# Antibody Fv designs against ribosomal protein uL23

The target is large ribosomal subunit protein uL23 from the DPANN group.

Target sequence: MEPYKVIKNPLSTEKAVRLMESENKLLFVVDQKAGKVEVKEAIEKLFSVKVVKVNILNDVKGRKKAYVKLSHETPAIDVATELGLM

Starting Fv, numbered sequentially along each chain: VH: EVQLVESGGGVVQPGRSLRLSCAASGFRFSLFAMHWVRQAPGKGLEWVAVILGGGTDTYYADSVKGRFTISRDNSKSTLYLQMNNLRAEDTAVYYCARDNGSLSSSGHFFGFVLDYWGQGTLVTVSS VL: QSVLTQPPSVSAAPGQKVTISCSGSSSNIGANVVSWYQQLPGTAPKLLIYDNSKRASGIPDRFSGSKSGTSATLGITGLQTGDEADYYCGTWDDSRLQAVFGGGTKLTVL

Predicted starting complex, target first:
Amino acid sequence: MEPYKVIKNPLSTEKAVRLMESENKLLFVVDQKAGKVEVKEAIEKLFSVKVVKVNILNDVKGRKKAYVKLSHETPAIDVATELGLM
Amino acid sequence: EVQLVESGGGVVQPGRSLRLSCAASGFRFSLFAMHWVRQAPGKGLEWVAVILGGGTDTYYADSVKGRFTISRDNSKSTLYLQMNNLRAEDTAVYYCARDNGSLSSSGHFFGFVLDYWGQGTLVTVSS
Amino acid sequence: QSVLTQPPSVSAAPGQKVTISCSGSSSNIGANVVSWYQQLPGTAPKLLIYDNSKRASGIPDRFSGSKSGTSATLGITGLQTGDEADYYCGTWDDSRLQAVFGGGTKLTVL
């Protein structure tokens, strides 16, 4: 699956910003068929960043969300700022 | 300030090769997909190729597949286009452009948003 | 032949309104967002509209965009002579795995 089809859109809600600051995580909506491995690979292909961990959660509206923890060398806040999410 | 500066254009004979460079500054280069777009004299824009931020995923227009190779060196913030077996139809101004697909609210992260462009470099393929 | 179809030219008087159409298919405009680019004579293109209808930074609200089905439209009101340019629509095509542009539309302000 193409990296851009795995990762649908970033989220910059109040919760997403809190996770950037406190846990060095970015939050994305991802394809329904995507697992942790596919999400990690896709993010690393899209952005040239190191992903330490991915957790996946389906919300009540049927969206699949991925919590993507970056290595400490790559602050999630800096990535979000460069991409225009902040 | 974001800047993109192309170089490497010139006059070459058909069948020869040429390598274009695009020097990027003012942004974190490795976070963005980068494109080449060309424009033949008096003609419209033609998309050529894209490379994703990680440097391993590439896509090409049919007119250049097998002849052109897009690549990047993230440590030097530089985008490249290797053009082999050049033809008269490849004569164009070649632009590099940054894609900020994160600005898109589409159901896909890849929104095709070319928010900054270079000035272009002219490639002329002539006998 | 461009994958996306635009009229080759449009014209109107200063102060008037024009629309520029961009016709595609279900694999491109129907599936993905549309962006619009302005190219003033002798210059590189610049982004006008992204995400179908959002204006790029510094673009006045006289420029608007919309999308319906497999077609997109750029609208320009209050035409000024400085708006004379070539205008291009662009999007991603899922079936080709390629970006595609329209053939361009030359706007003349008479």

Every structure and binding outcome described here is computed, not measured.

## CDR-H3, CDR-H1 and their neighbours

The first design carries VH p.Phe109Tyr. The phenylalanine contacts target Ile7, Lys8, Pro10, Leu46 and Phe47 and forms a backbone hydrogen bond with Lys8. The model suggests higher affinity, and this design becomes the current lead. Tyrosine gives up Pro10 and side-chain packing with Lys8 but extends the backbone pairing to Ile7, while VH Asn100 gains a hydrogen bond to the target Leu83 backbone. The ring probably settles in a way that favours these bonds.

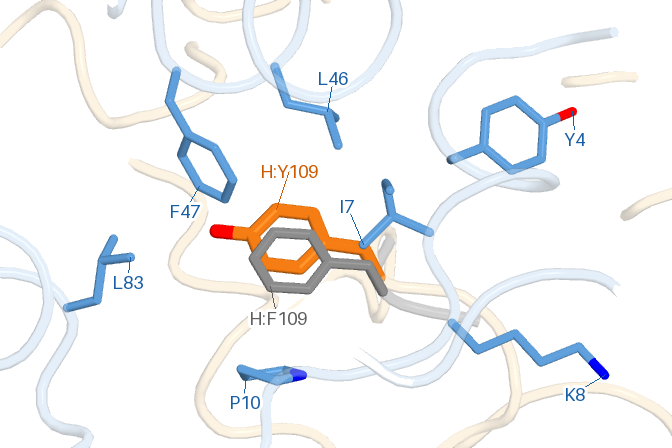
VH p.Phe109Tyr with target Ile7, Lys8, Leu46 and Phe47, showing the old side chain in gray, the new in orange and target residues in blue. Only one of the repeated predictions is pictured each time, with dashes for its possible hydrogen bonds; the text counts only contacts that most of the models share.

VH p.Phe110Ile replaces a ring that rests against target Tyr4. Binding drops sharply, per the model, and the complex cannot be placed reliably. A branched aliphatic side chain may be a poor substitute for a broad aromatic face.

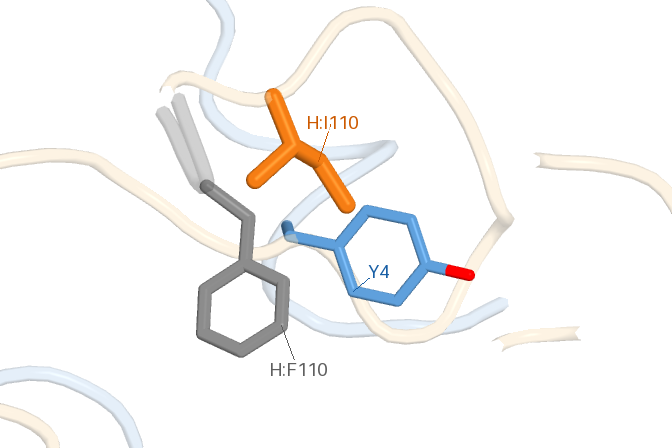
VH p.Phe110Ile overlaid on the earlier pose, with target Tyr4.

VH p.Leu31Ile alters a residue lying against target Phe47, Val79 and Glu82. Predicted binding holds steady, and the lead is unchanged. Isoleucine keeps these contacts and adds Leu83, so this largely hydrophobic patch seems to accept either isomer.

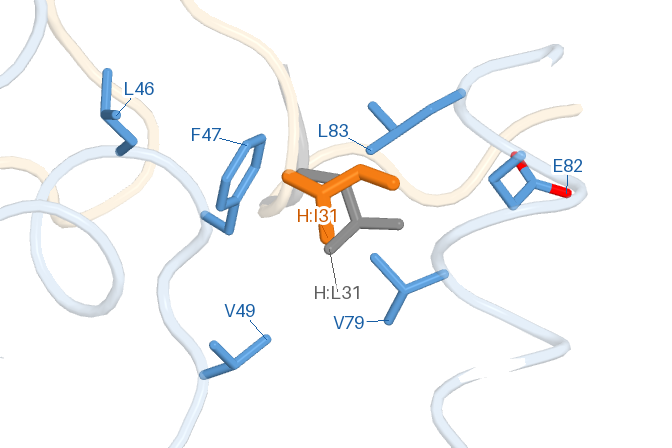
VH p.Leu31Ile with target Phe47, Val79, Glu82 and Leu83.

VH p.Phe27His changes a residue that only grazes target Glu82. Affinity probably stays level with the current lead, which stands. Histidine is equally peripheral, and the loss of a contact between VH Phe32 and target Glu82 has little apparent cost.

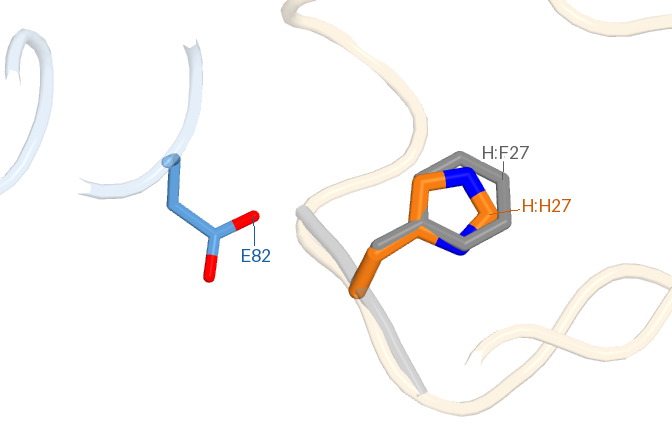
VH p.Phe27His with target Glu82.

VH p.Arg28Phe replaces a residue that leans on target Glu82 and hydrogen-bonds to it through the backbone. The edit is predicted to be strongly affinity-lowering, and no dependable pose emerges. A flexible, positive side chain plausibly suits this acidic spot better than a hydrophobic ring.

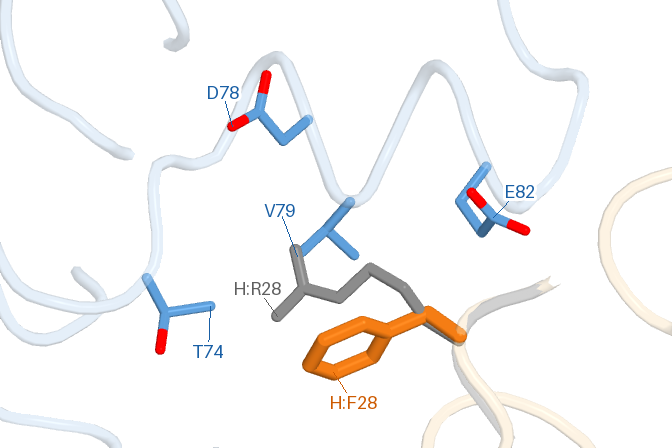
VH p.Arg28Phe overlaid on the earlier pose, with target Asp78, Val79 and Glu82.

VH p.Phe27Asp returns to the phenylalanine at the fringe of target Glu82. The model puts affinity below that of the current lead. Aspartate brings a like charge near Glu82, and VH Arg28 loses its hydrogen bond there. Since histidine is tolerated, repulsion is a likely cause.

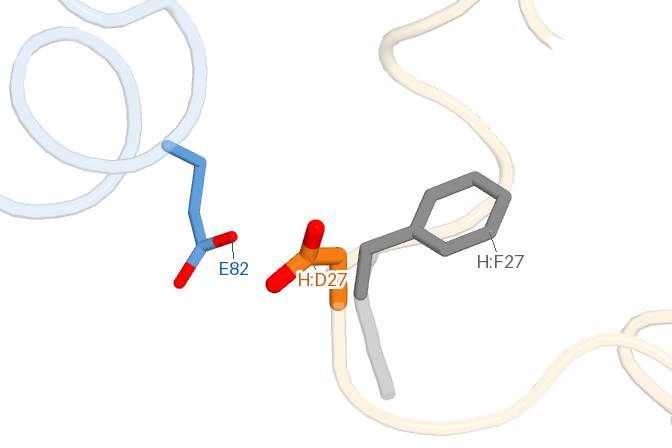
VH p.Phe27Asp with target Glu82.

The next design combines VH p.Leu31Asn, at target Phe47, Val79 and Glu82, with VH p.Phe110Ile and VL p.Trp92Phe, both at target Tyr4. Modelled binding falls steeply. Both replacements at Tyr4 still touch it, but VH Asn31 trades its packing for a hydrogen bond to the target Phe47 backbone. VH Tyr109 loses its backbone pairing, and VH Ser102 its bond to target Leu83. Because p.Phe110Ile is damaging alone, the effect of the other edits is unknown.

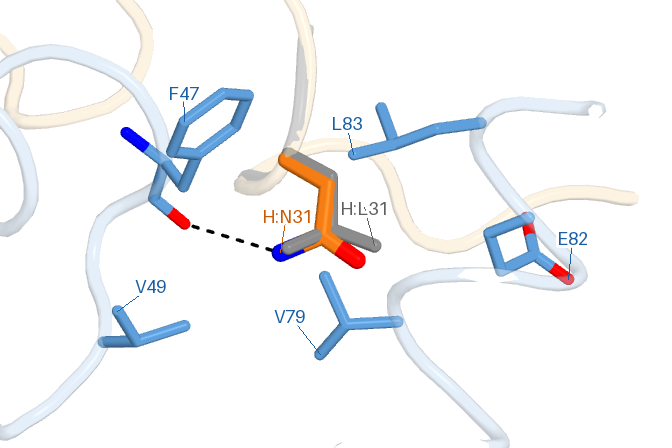
VH p.Leu31Asn with target Phe47, Val79 and Glu82.

## Around target Glu2 and Tyr4

VL p.Leu97Lys changes a leucine that merely brushes target Tyr4. Predicted binding improves, making this the current lead. Lysine reaches target Glu2 and forms a salt bridge. That charge pairing apparently outweighs the loss of VH Tyr59's hydrogen bond to Glu2 and VH Phe32's contact with target Glu82.

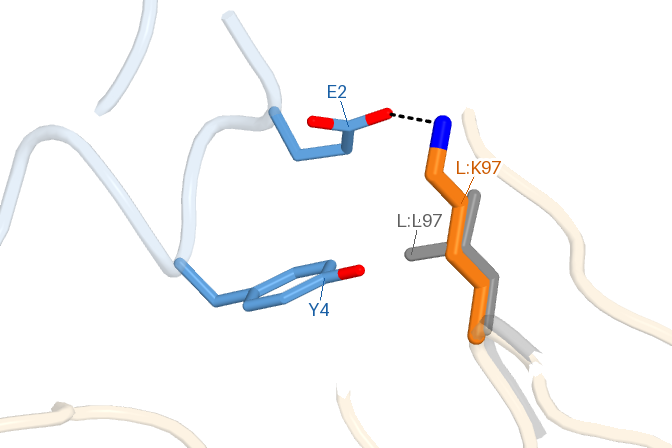
VL p.Leu97Lys with target Glu2 and Tyr4.

VH p.Asp57Glu lengthens an acidic residue that sits against target Lys45. Affinity probably sinks far below the current lead. Glutamate contacts target Pro3 instead, VH Tyr59 leaves target Tyr4, and VH Asn100 loses its bond to target Leu83. With the charge unchanged, side-chain length appears to matter.

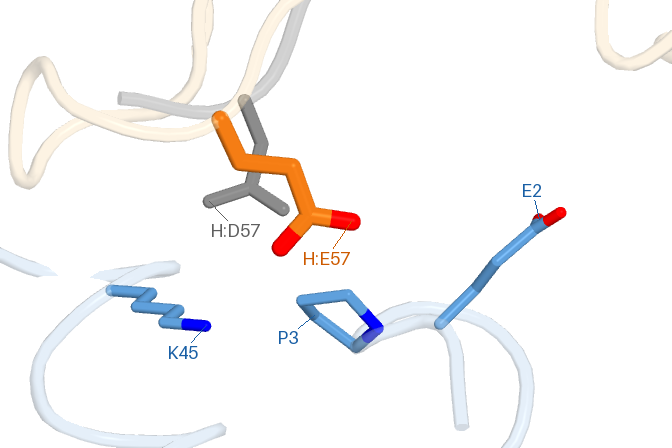
VH p.Asp57Glu with target Glu2, Pro3 and Lys45.

VH p.Tyr59Arg removes a ring that lies against target Glu2 and Tyr4. The edit is predicted to lower affinity severely. Arginine forms a salt bridge with Glu2 but abandons Tyr4. VL Lys97 no longer packs against Glu2, and the VH Asn100 bond to target Leu83 is lost. Another positive charge here seems unable to replace the ring's packing.

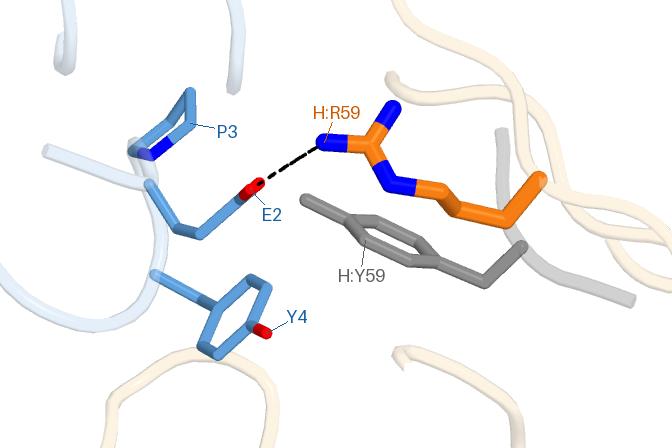
VH p.Tyr59Arg with target Glu2 and Tyr4.

## CDR-H1, CDR-H2 and the periphery

VH p.Phe32Asn replaces the ring that covers target Leu83. The model suggests much lower affinity. Asparagine makes no lasting contact, and VH Asn100 again loses its bond to Leu83. Gains by VH Tyr59 at target Glu2 and VH Tyr109 at target Pro10 do not compensate, which suggests that Leu83 needs a hydrophobic partner.

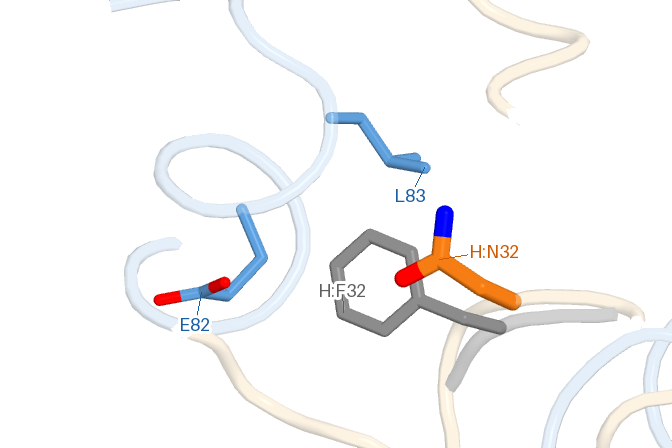
VH p.Phe32Asn with target Glu82 and Leu83.

VH p.Gly54Ser adds a side chain where glycine forms a backbone hydrogen bond with target Lys45. Binding rises, per the model, and the design becomes the current lead. Serine keeps that bond, adds another to the Lys45 backbone and contacts target Lys45 and Ser48. VH Leu52 gains target Leu46 and VH Tyr59 bonds to target Glu2, although VH Asp57 nears that like charge and VH Ser102 loses its bond to target Leu83. The small hydroxyl may help secure the end of the target helix.

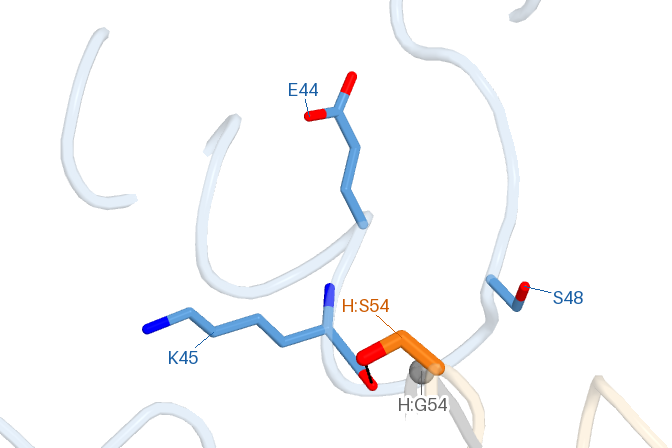
VH p.Gly54Ser with target Glu44, Lys45 and Ser48.

VL p.Ala56Pro alters a CDR-L2 residue with no stable target contact. Computed binding is essentially unchanged, and the lead stays. Proline likewise remains clear of the target.

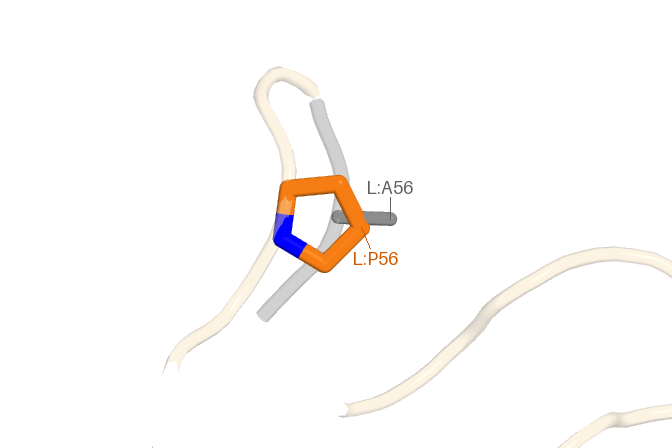
VL p.Ala56Pro, with no target residue close enough to draw.

Another design combines VH p.Ser54Gly, at target Lys45 and Ser48, with VH p.Ser104Ala, which skims target Asn9, and VL p.Ala99Gly, away from the target. Affinity probably stays level, so the lead is retained. VH Gly54 keeps only its backbone bond, and the other edited positions stay peripheral. VH Leu52, Gly53 and Ser102 shed contacts, while VH Tyr109 gains target Pro10. The level result casts some doubt on the value of VH Ser54.

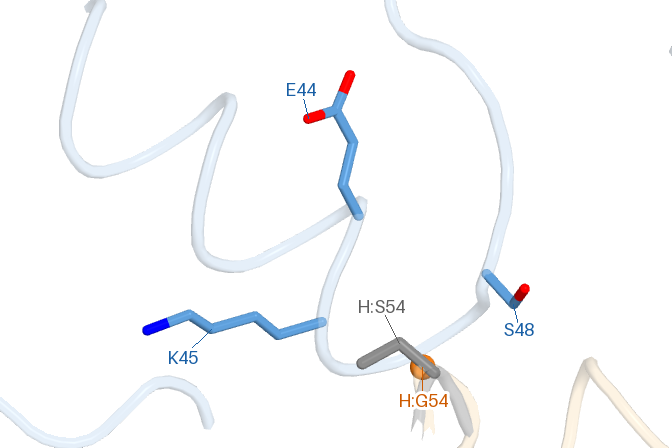
VH p.Ser54Gly with target Glu44, Lys45 and Ser48.

## CDR-H3, CDR-L1 and adjoining loops

VH p.Ser102Ala, at target Pro10 and Leu83, is paired with VL p.Ala31Glu and VL p.Asn32Tyr, where neither old residue has a steady contact. The combination is predicted to enhance affinity and becomes the current lead. VH Ala102 retains only Leu83, VL Glu31 stays clear, and VL Tyr32 lightly touches target Tyr4 and Lys5. VH His108 and Tyr109 lose contacts with Tyr4. These changes do not explain the gain, and no single edit can be credited.

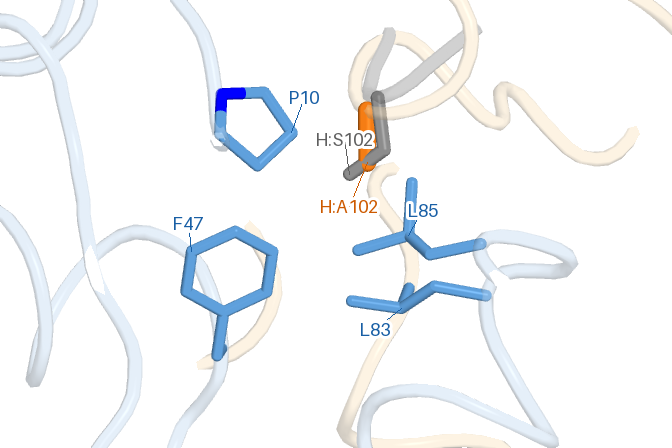
VH p.Ser102Ala with target Pro10 and Leu83.

VH p.Ser54Gly, now alone, removes the side chain touching target Lys45 and Ser48. The model leaves affinity about where it was, and the lead keeps serine. Glycine preserves its own backbone bond to Lys45, while VH Gly53 loses one. Serine's earlier benefit therefore looks uncertain or dependent on context.

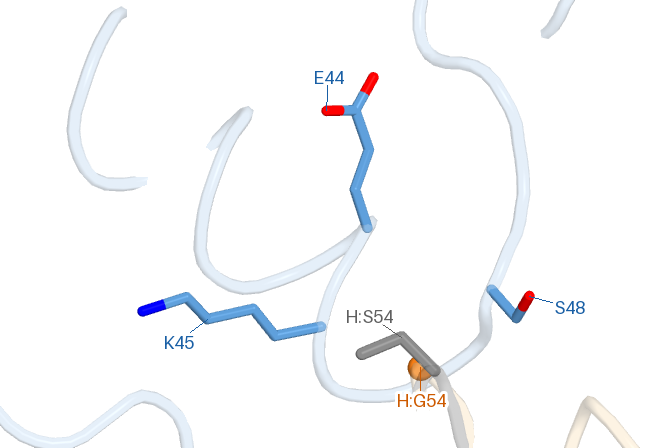
VH p.Ser54Gly with target Lys45 and Ser48.

VH p.Leu31Met, p.Asp57Arg and p.Tyr59Phe are made together. The leucine contacts target Phe47, Val79 and Glu82, the aspartate forms a salt bridge with target Lys45 near Glu2, and the tyrosine touches target Tyr4 and hydrogen-bonds to Glu2. Modelled binding drops sharply, leaving no trustworthy pose. Charge reversal beside Lys45 and loss of the hydroxyl are plausible causes, but neither is isolated.

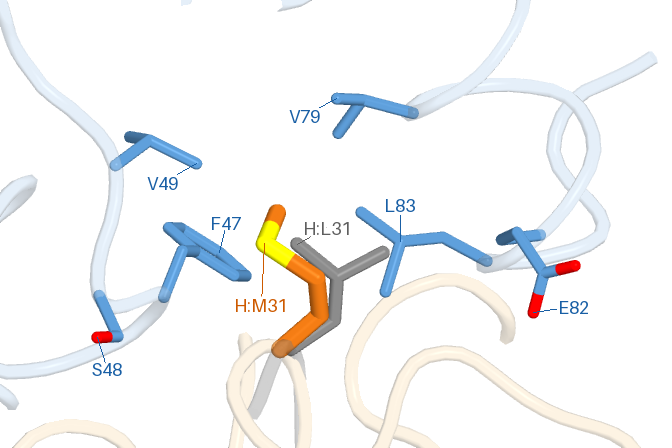
VH p.Leu31Met overlaid on the earlier pose, with target Phe47, Val79 and Glu82.

VH p.Ser104Gly, p.Gly107Glu and p.His108Ser alter CDR-H3 residues that only skirt target Tyr4 and Ile7 through Pro10. Predicted binding deteriorates against the current lead. The new residues remain marginal. VH Leu52 and Tyr109 gain contacts, but VH Tyr59 loses its bond to target Glu2 and VH Leu103 leaves target Gly84. A change in loop shape may be responsible, though the edits cannot be separated.

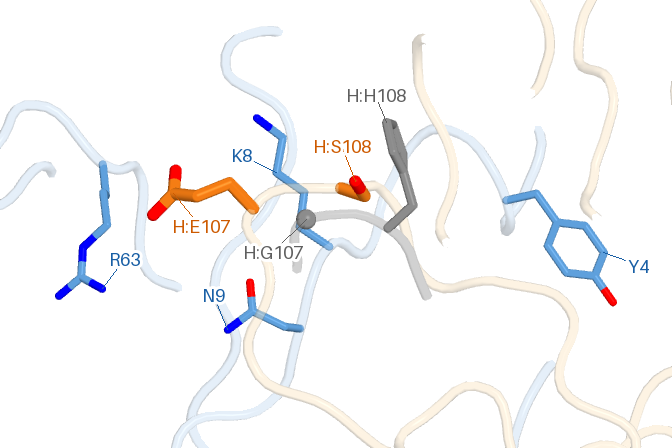
VH p.His108Ser and p.Gly107Glu with target Tyr4, Lys8, Asn9 and Arg63.

## The whole interface

The best design carries VH p.Gly54Ser, p.Ser102Ala and p.Phe109Tyr with VL p.Ala31Glu, p.Asn32Tyr and p.Leu97Lys. It is predicted to bind far better than the starting Fv, with a confidently modelled interface.

Final sequence: VH: EVQLVESGGGVVQPGRSLRLSCAASGFRFSLFAMHWVRQAPGKGLEWVAVILGSGTDTYYADSVKGRFTISRDNSKSTLYLQMNNLRAEDTAVYYCARDNGALSSSGHYFGFVLDYWGQGTLVTVSS VL: QSVLTQPPSVSAAPGQKVTISCSGSSSNIGEYVVSWYQQLPGTAPKLLIYDNSKRASGIPDRFSGSKSGTSATLGITGLQTGDEADYYCGTWDDSRKQAVFGGGTKLTVL

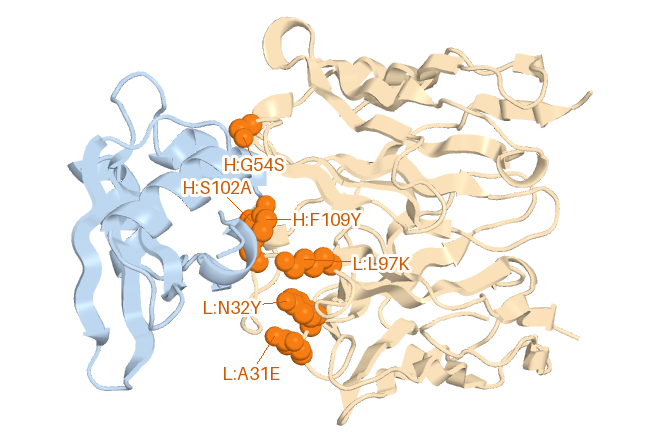
The final complex, with the target pale blue, the binder pale orange and side chains that differ from the start as orange spheres.

The predictions favour aromatic and hydrophobic cover across the target's helices. VH Tyr109 lies against target Ile7, Leu46 and Phe47 and pairs with the backbone of Ile7 and Lys8. Target Tyr4 is met by the rings of VH Tyr59, VH Phe110 and VL Trp92. Target Leu83 is best served by phenylalanine at VH 32, supported by a hydrogen bond from VH Asn100, and the Phe47–Val79 patch takes leucine or isoleucine at VH 31.

Around this core, the models favour well-placed complementary charges: VL Lys97 for target Glu2, the short VH Asp57 for target Lys45, and VH Arg28 beside target Glu82. In the final model, VL Asp94 also pairs with target Lys5. Serine or glycine at VH 54 maintains the backbone bond to target Lys45.

The predictions argue against replacing the rings at VH 32, 59 and 110 with non-aromatic residues, trading VH Arg28 for a hydrophobic ring, lengthening VH Asp57, or placing an acid at VH 27 near target Glu82.